# Designing a Minibinder Against a PqqD Family Protein, One Replacement at a Time

The target is a PqqD family protein from Micrococcaceae; the chain used here may be one domain of a longer protein. PqqD proteins are best known as peptide chaperones in the biosynthesis of the cofactor PQQ.

Target sequence: MDKWYRPSGIAFELCEEAVYVLDLRDLQGDLRPRALQGPAAAIWLTLGTVDSPCPELDLVKSVAEEYGMELHEIEGPALDFLRDLESAGLAERMHA

The site combines three surfaces. Strands supply A11, F12, E13, C15, Y20, V21 and L22, along with R34, A35 and L36. Helices supply a greasy patch: P39, A40, I43, I74, P77, A78 and F81. Loops between them add L24, L27, Q28, D30, L31, R32 and P33. A binder therefore meets broad hydrophobic ground edged with charge.

The binder is a 64-residue minibinder with a loop-and-strand segment near its start and three helices.

Starting binder sequence: NNKFFDKEFKFKSREEFVELGDEYLKEEGITKSFEEVIEEAKKGNKKLLIEVVRKVLPKFFKLQ

The predicted pose of the binder on its target:
């Protein structure tokens, strides 16, 4: 099962249930600051670190519990979002 | 449901972010431009850029 973590080098701030982020590793192009809200912020904050990455199933269960949803309701959308974070460089996978 | 995982809100342009960063630096009495702060970060000194991200982005996105 894949484990997920936030890469080092991303500046962020949690304020009123939103996370505001800038990837400091990519400063040569257009700066792309972003805001994540609600369940998106929850997933990103749950990702873990490179030293303690979070199992994918635990991420999905944590968000499902926080929002009172069944796993089958949220698992597909949550996994799609994790792949989008990976494509944007805001999350990375570690195979176990 | 299409907003359950709202993935991204971003600045419309680099210039908007730079203007807000410059204003923050001026308010704090820091005589560097935000472009200078970005250049320092590219060279490895990221402290001031991190400060701007943490102080400016929440204010900007709350206005939208």
């Amino acid at each position: 099962m894949d484990k997920w973590y936030r890469p080092s080098g991303i500046a962020f701030e949690l304020c009123e249930e939103a996370v505001y982020v800038l990837d400091l590793r990519d400063l040569q192009g257009d700066l792309r600051p972003r805001a994540l809200q609600g369940p998106a912020a929850a997933i990103w904050l749950t990702l873990g670190t490179v030293d303690s990455p979070c199992p994918e199933l635990d991420l999905v269960k944590s968000v499902a519990e926080e929002y009172g949803m069944e796993l089958h309701e949220i698992e597909g959308p949550a996994l799609d979002f994790l792949r989008d974070l990976e494509s944007a460089g805001l999350a990375e996978r570690m195979h176990a | 449901n299409n907003k359950f995982f709202d993935k991204e809100f971003k600045f419309k342009s680099r210039e908007e972010f730079v203007e807000l960063g410059d204003e923050y630096l001026k308010e704090e009495g820091i005589t560097k431009s935000f472009e200078e702060v970005i250049e320092e970060a590219k060279k490895g000194n990221k402290k001031l850029l991190i400060e701007v991200v943490r102080k400016v982005l929440p204010k900007f996105f709350k206005l939208q």

Every structure and every outcome below is calculated, not measured, and whether any of these proteins binds in reality is unknown. Each mutant is compared with the working design, which changes only when a mutant is predicted to beat it.

## 1. K to R at position 42

This replacement in the binder's helix 2 is predicted to diminish binding. K42 only grazes the target's Q28, whereas R42 lies firmly against it. Both side chains are positively charged, and the longer one gains contact yet scores lower, so the contacts don't explain the loss. The working design keeps K42.

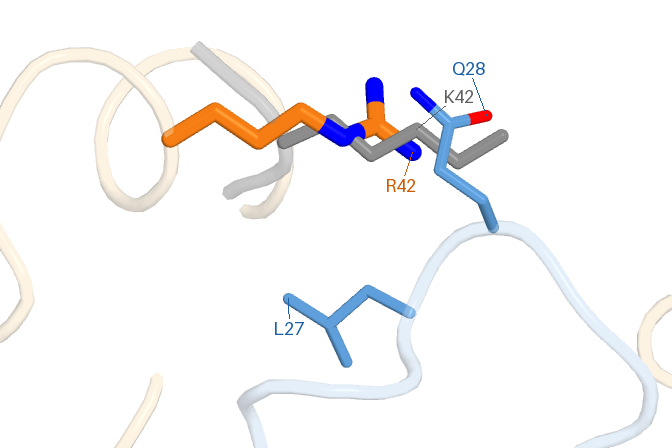
Close-up of K42R, with the old side chain in gray, the new one in orange and the target's L27 and Q28 in blue. These views use one predicted model apiece and draw its polar contacts as dashes; some don't hold up in repeat predictions, and the text doesn't count them.

## 2. K to H at position 42

The H42 mutant is also predicted to bind worse than the working design. K42 makes only light contact with the target's Q28, and the model finds no reliable placement for H42. Histidine is shorter and mostly uncharged at neutral pH, which may cost it that reach. K42 stays.

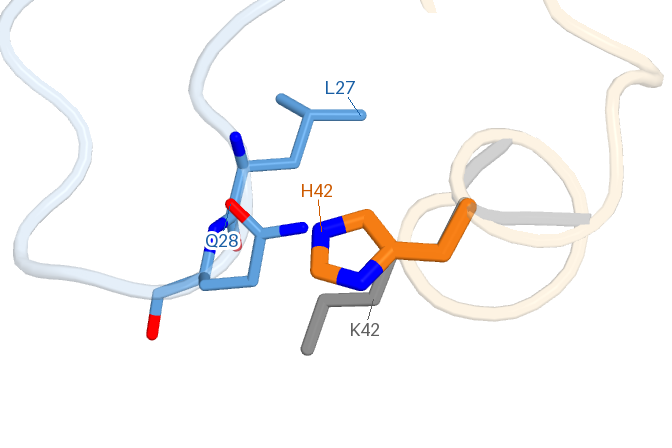
Close-up of K42H, with the variant laid onto the earlier design's pose near the target's L27 and Q28.

## 3. A to V at position 41

Next door in helix 2, this replacement scores below the working design in the predictions. A41 has no lasting contact with the target, and the model can't place the V41 mutant with confidence. Valine is bulkier, but nothing in the contacts shows why that should hurt. A41 is retained.

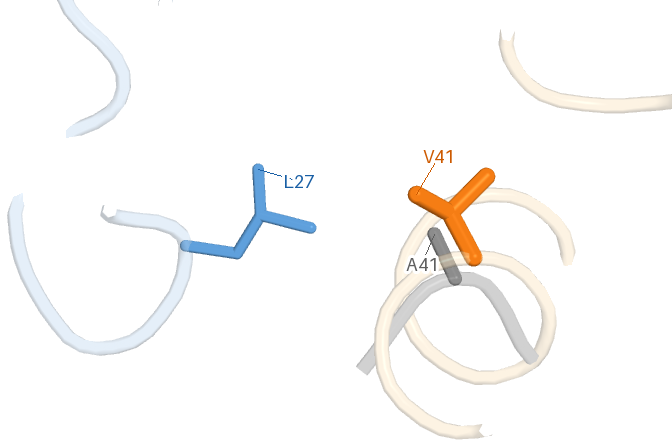
Close-up of A41V, with the variant laid onto the earlier design's pose near the target's L27.

## 4. R to E at position 54

With E54 in helix 3, the mutant is predicted to bind more weakly. In the working design, R54's side chain hydrogen-bonds to the backbone of the target's F12 and rests against E13. The modelled pose of E54 is not dependable. A likely reason for the drop is charge: glutamate would set a negative group beside the negative E13. R54 remains.

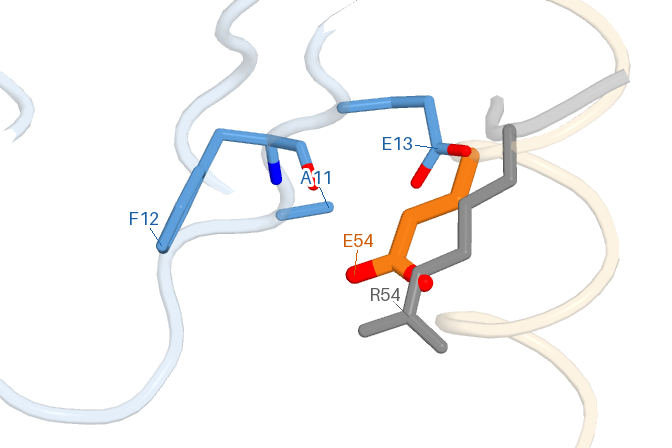
Close-up of R54E beside the target's A11, F12 and E13.

## 5. L to F at position 57

Binding is predicted to diminish with this replacement, also in helix 3. L57 sits against the target's Y20 and P33, a hydrophobic spot, and F57 has no trustworthy pose there. Phenylalanine is hydrophobic too, so greasiness is not what changes; its larger ring may simply fit less well. The working design holds on to L57.

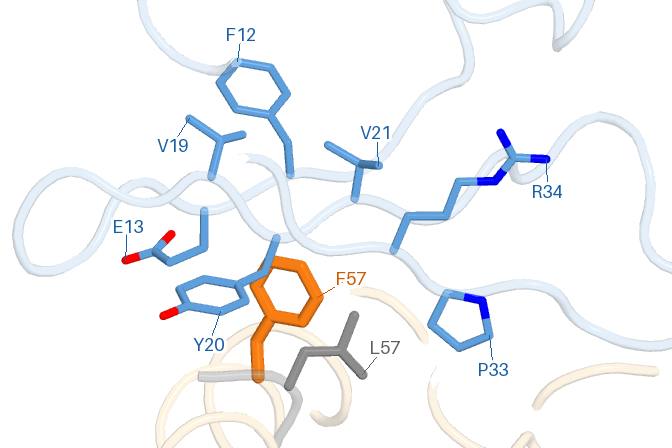
Close-up of L57F, with the variant laid onto the earlier design's pose among target residues including Y20, V21 and P33.

## 6. L to N at position 57

N57 is predicted to do worse than L57 as well. The leucine's contacts with the target's Y20 and P33 are hydrophobic, and the model offers no firm position for the asparagine. Here polarity is the probable problem, since an amide gains little from greasy neighbors. L57 is kept.

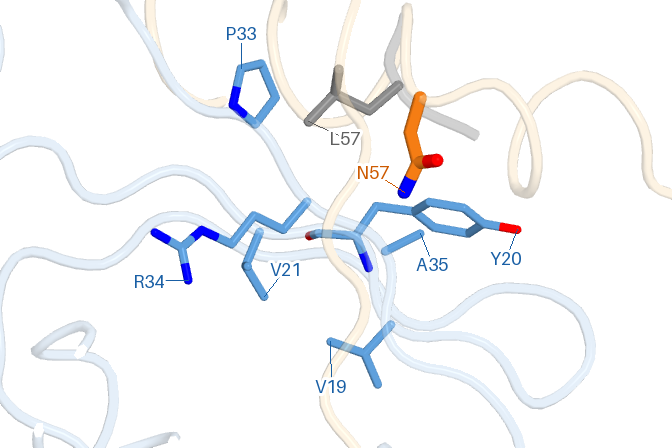
Close-up of L57N, with the variant laid onto the earlier design's pose among target residues including Y20, P33 and A35.

## 7. F to R at position 17

This mutant is predicted to bind far more weakly. F17, in helix 1, presses its aromatic ring against the target's L22 and L31. R17 can't be placed reliably. Putting a charged side chain where two leucines expect a hydrophobic partner plausibly accounts for much of the damage. F17 stays in the working design.

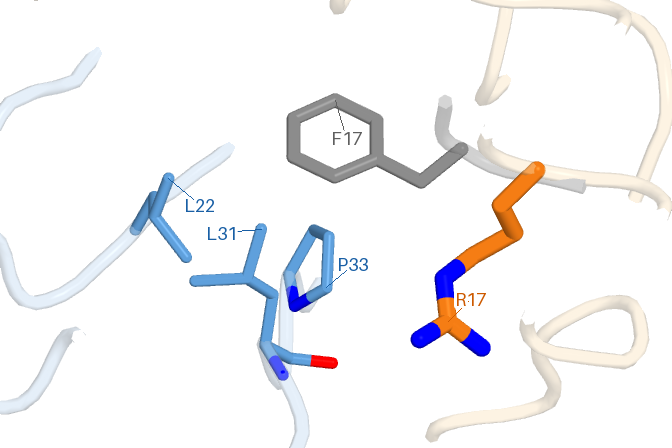
Close-up of F17R, with the variant laid onto the earlier design's pose beside the target's L22, L31 and P33.

## 8. R to M at position 54

Back in helix 3, M54 is predicted to leave binding about level with the working design. The side-chain hydrogen bond to the backbone of the target's F12 disappears, but methionine still rests against E13. That remaining contact may offset the lost bond. With no predicted gain, R54 is carried forward.

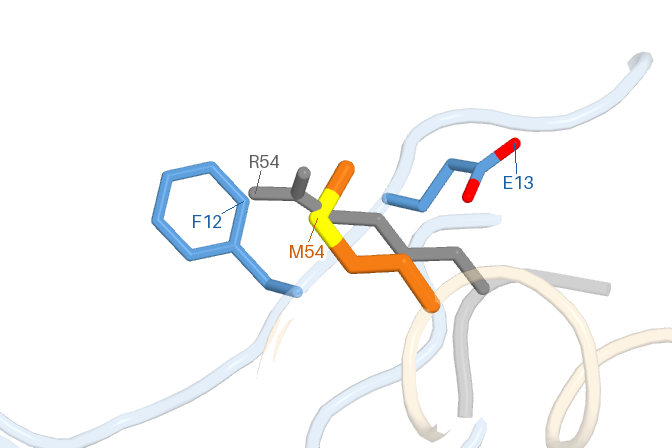
Close-up of R54M beside the target's F12 and E13.

## 9. R to L at position 54

L54 is predicted to bind worse. R54's hydrogen bond to the F12 backbone is lost again, although leucine touches both F12 and E13 on the target. M54 also lacks that bond and holds level, so its loss alone can't explain this result, and the contacts leave the difference open. R54 remains.

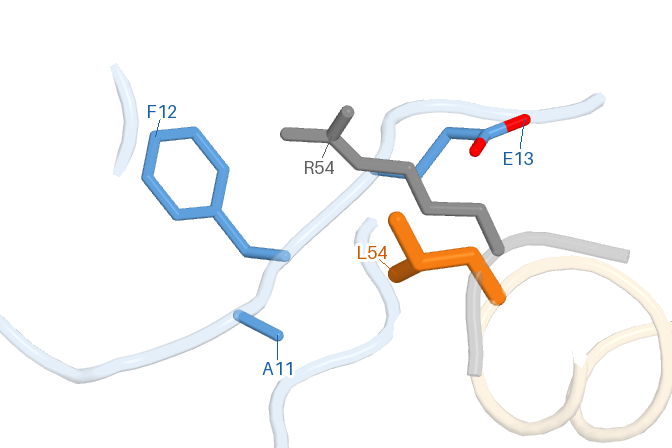
Close-up of R54L beside the target's A11, F12 and E13.

## 10. K to P at position 62

Near the end of helix 3, this replacement is predicted to diminish binding. K62 forms a salt bridge with the target's E16, while P62 has no dependable modelled position. Proline carries no side-chain charge, so it cannot replace that ionic pairing, which probably contributes to the loss. K62 is kept.

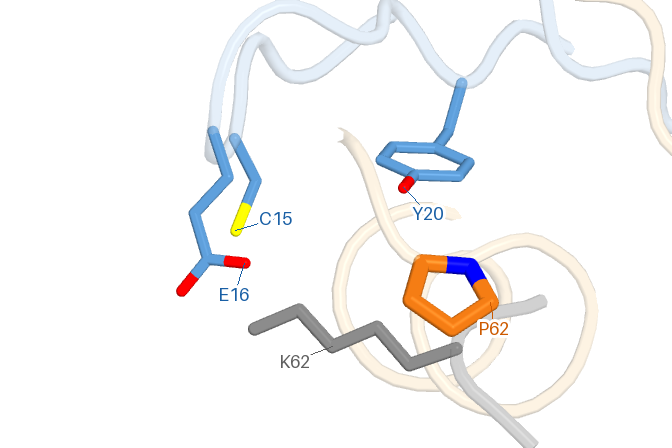
Close-up of K62P, with the variant laid onto the earlier design's pose near the target's C15, E16 and Y20.

## 11. R to K at position 14

K14, in helix 1, scores below the working design in the predictions. R14 lightly touches the target's G29 and L31, and the model is unsure where K14 goes. Charge is conserved, so the difference may lie in lysine's smaller end group, though such slight contacts are thin evidence. R14 stays.

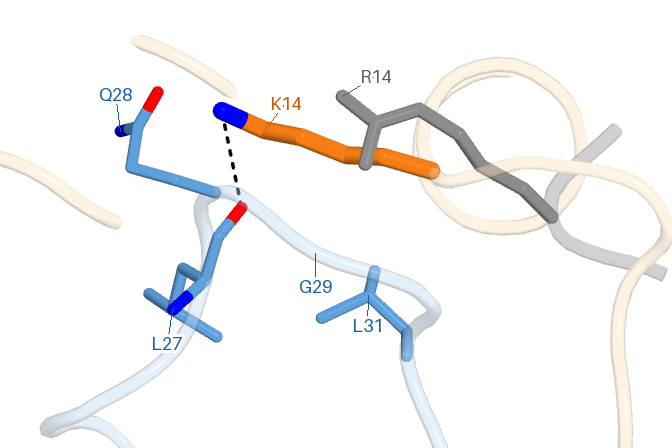
Close-up of R14K near the target's L27, Q28, G29 and L31.

## 12. F to Y at position 5

This mutant is predicted to bind more tightly, and Y5 enters the working design. F5, in the loop near the binder's start, lies in the target's greasy patch of P39, I43, I74, P77, A78 and F81. Y5 instead sits against A35, L36 and Q37, and its backbone hydrogen-bonds with the backbone of Q37. Nearby, F4 gains contact with A40 and D6 with F81. Tyrosine's polar hydroxyl may suit this more mixed setting better than the greasy patch.

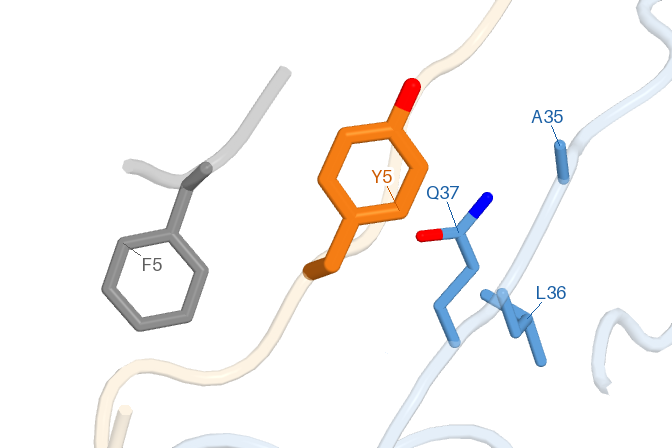
Close-up of F5Y, with the old binder laid onto the new pose, beside the target's A35, L36 and Q37.

## 13. R to Y at position 54

Tested with Y5 in place, Y54 is predicted to bind far worse. R54 now has a salt bridge with the target's E13 as well as its hydrogen bond to the F12 backbone. Y54 finds no reliable pose. Tyrosine is uncharged at neutral pH and can't supply that salt bridge, a likely part of the cost. R54 is retained.

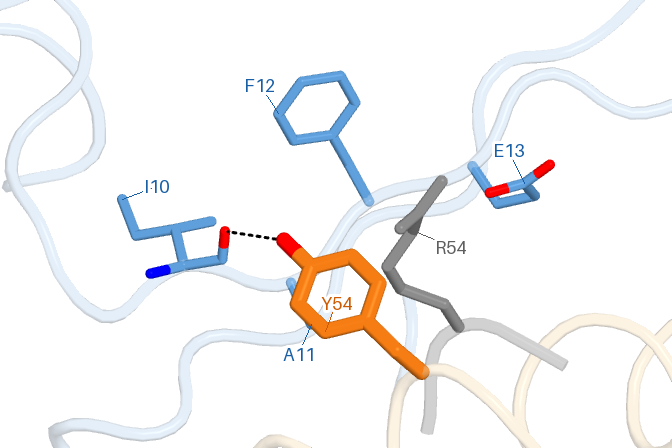
Close-up of R54Y beside the target's I10, A11, F12 and E13.

## 14. F to Y at position 60

In helix 3, this replacement is predicted to diminish binding. F60 just brushes the target's P33, and Y60 makes fuller contact with it. Elsewhere, the binder's D6 loses its contact with F81. Whether that distant loss drives the result is uncertain, but better contact at P33 evidently doesn't rescue it. F60 stays.

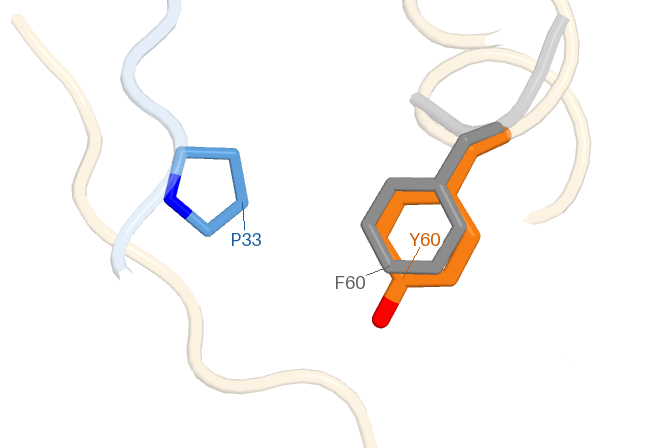
Close-up of F60Y beside the target's P33.

## 15. F to L at position 4

L4 is predicted to bind far more weakly than the working design. In the current pose, F4 fills the greasy patch, touching the target's P39, A40, I43, I74, P77, A78 and F81. The model can't settle L4 there. Leucine is hydrophobic but smaller and not aromatic, so it probably fills the patch less completely. F4 remains.

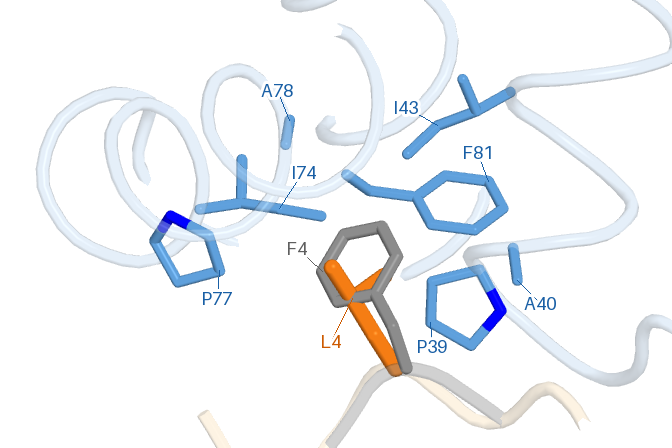
Close-up of F4L among the target's P39, A40, I43, I74, P77, A78 and F81.

## 16. K to V at position 55

Another helix 3 replacement, V55, is predicted to bind far worse. K55 makes only marginal contact with the target's E13, and V55 has no lasting contact at all. Losing a positive charge near a negative residue may matter, but so light a touch hardly accounts for so large a drop. K55 is kept.

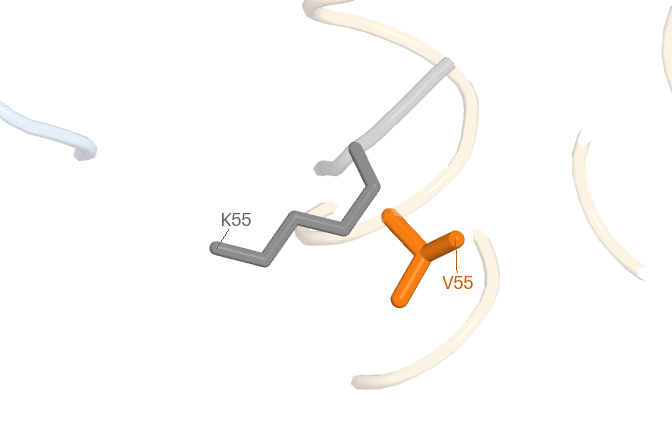
Close-up of K55V, with the old binder laid onto the new pose and no target residue close enough to be drawn.

## 17. P to V at position 58

V58 is predicted to bind far better, and it joins Y5 in the working design. P58, in helix 3, touches the target's E13, C15 and Y20; V58 keeps E13 and C15 but gives up Y20. The binder's E8 also loses its packing against R34. Fewer contacts can't explain a large gain. One possibility lies inside the binder: proline lacks the backbone N-H that helices use for hydrogen bonding, and valine restores it.

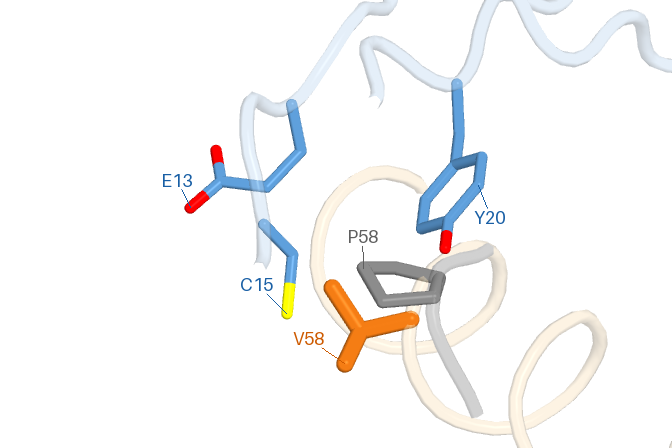
Close-up of P58V beside the target's E13, C15 and Y20.

## The final design

The best design overall carries two replacements, F to Y at position 5 and P to V at position 58. It is predicted to bind far better than the starting binder.

Final binder sequence: NNKFYDKEFKFKSREEFVELGDEYLKEEGITKSFEEVIEEAKKGNKKLLIEVVRKVLVKFFKLQ

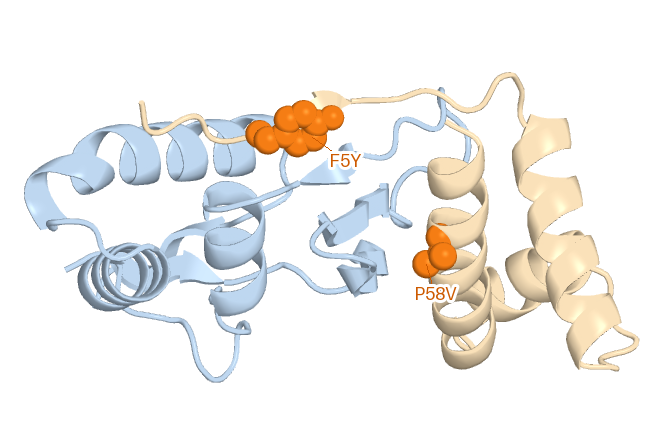
The whole final complex, with the target in pale blue, the binder in pale orange and the side chains that differ from the start as orange spheres.

## What this target wants from a binder

The predictions favor a large aromatic at position 4, where F4 fills the patch formed by P39, A40, I43, I74, P77, A78 and F81; leucine falls far short. Beside it, position 5 favors tyrosine over phenylalanine, against A35, L36 and Q37.

Position 17 calls for a hydrophobic side chain facing L22, L27 and L31, and arginine there is strongly disfavored. Position 57 favors leucine near Y20, V21 and L22, with both a larger ring and a polar amide predicted to do worse.

Near E13, position 54 favors arginine, with methionine about equal when tried before Y5 arrived. Glutamate, leucine and tyrosine all fall behind, so neither charge nor greasiness alone sets the rule. Lysine is strongly preferred to valine at position 55, and valine to proline at position 58, though the contacts explain neither preference fully.

At the edges, the tested replacements of R14, A41, K42, F60 and K62 are all predicted to weaken binding, even where contact grows. The predictions thus advise against charge in the leucine pocket, negative charge beside E13, and trusting added contact as proof of a better binder.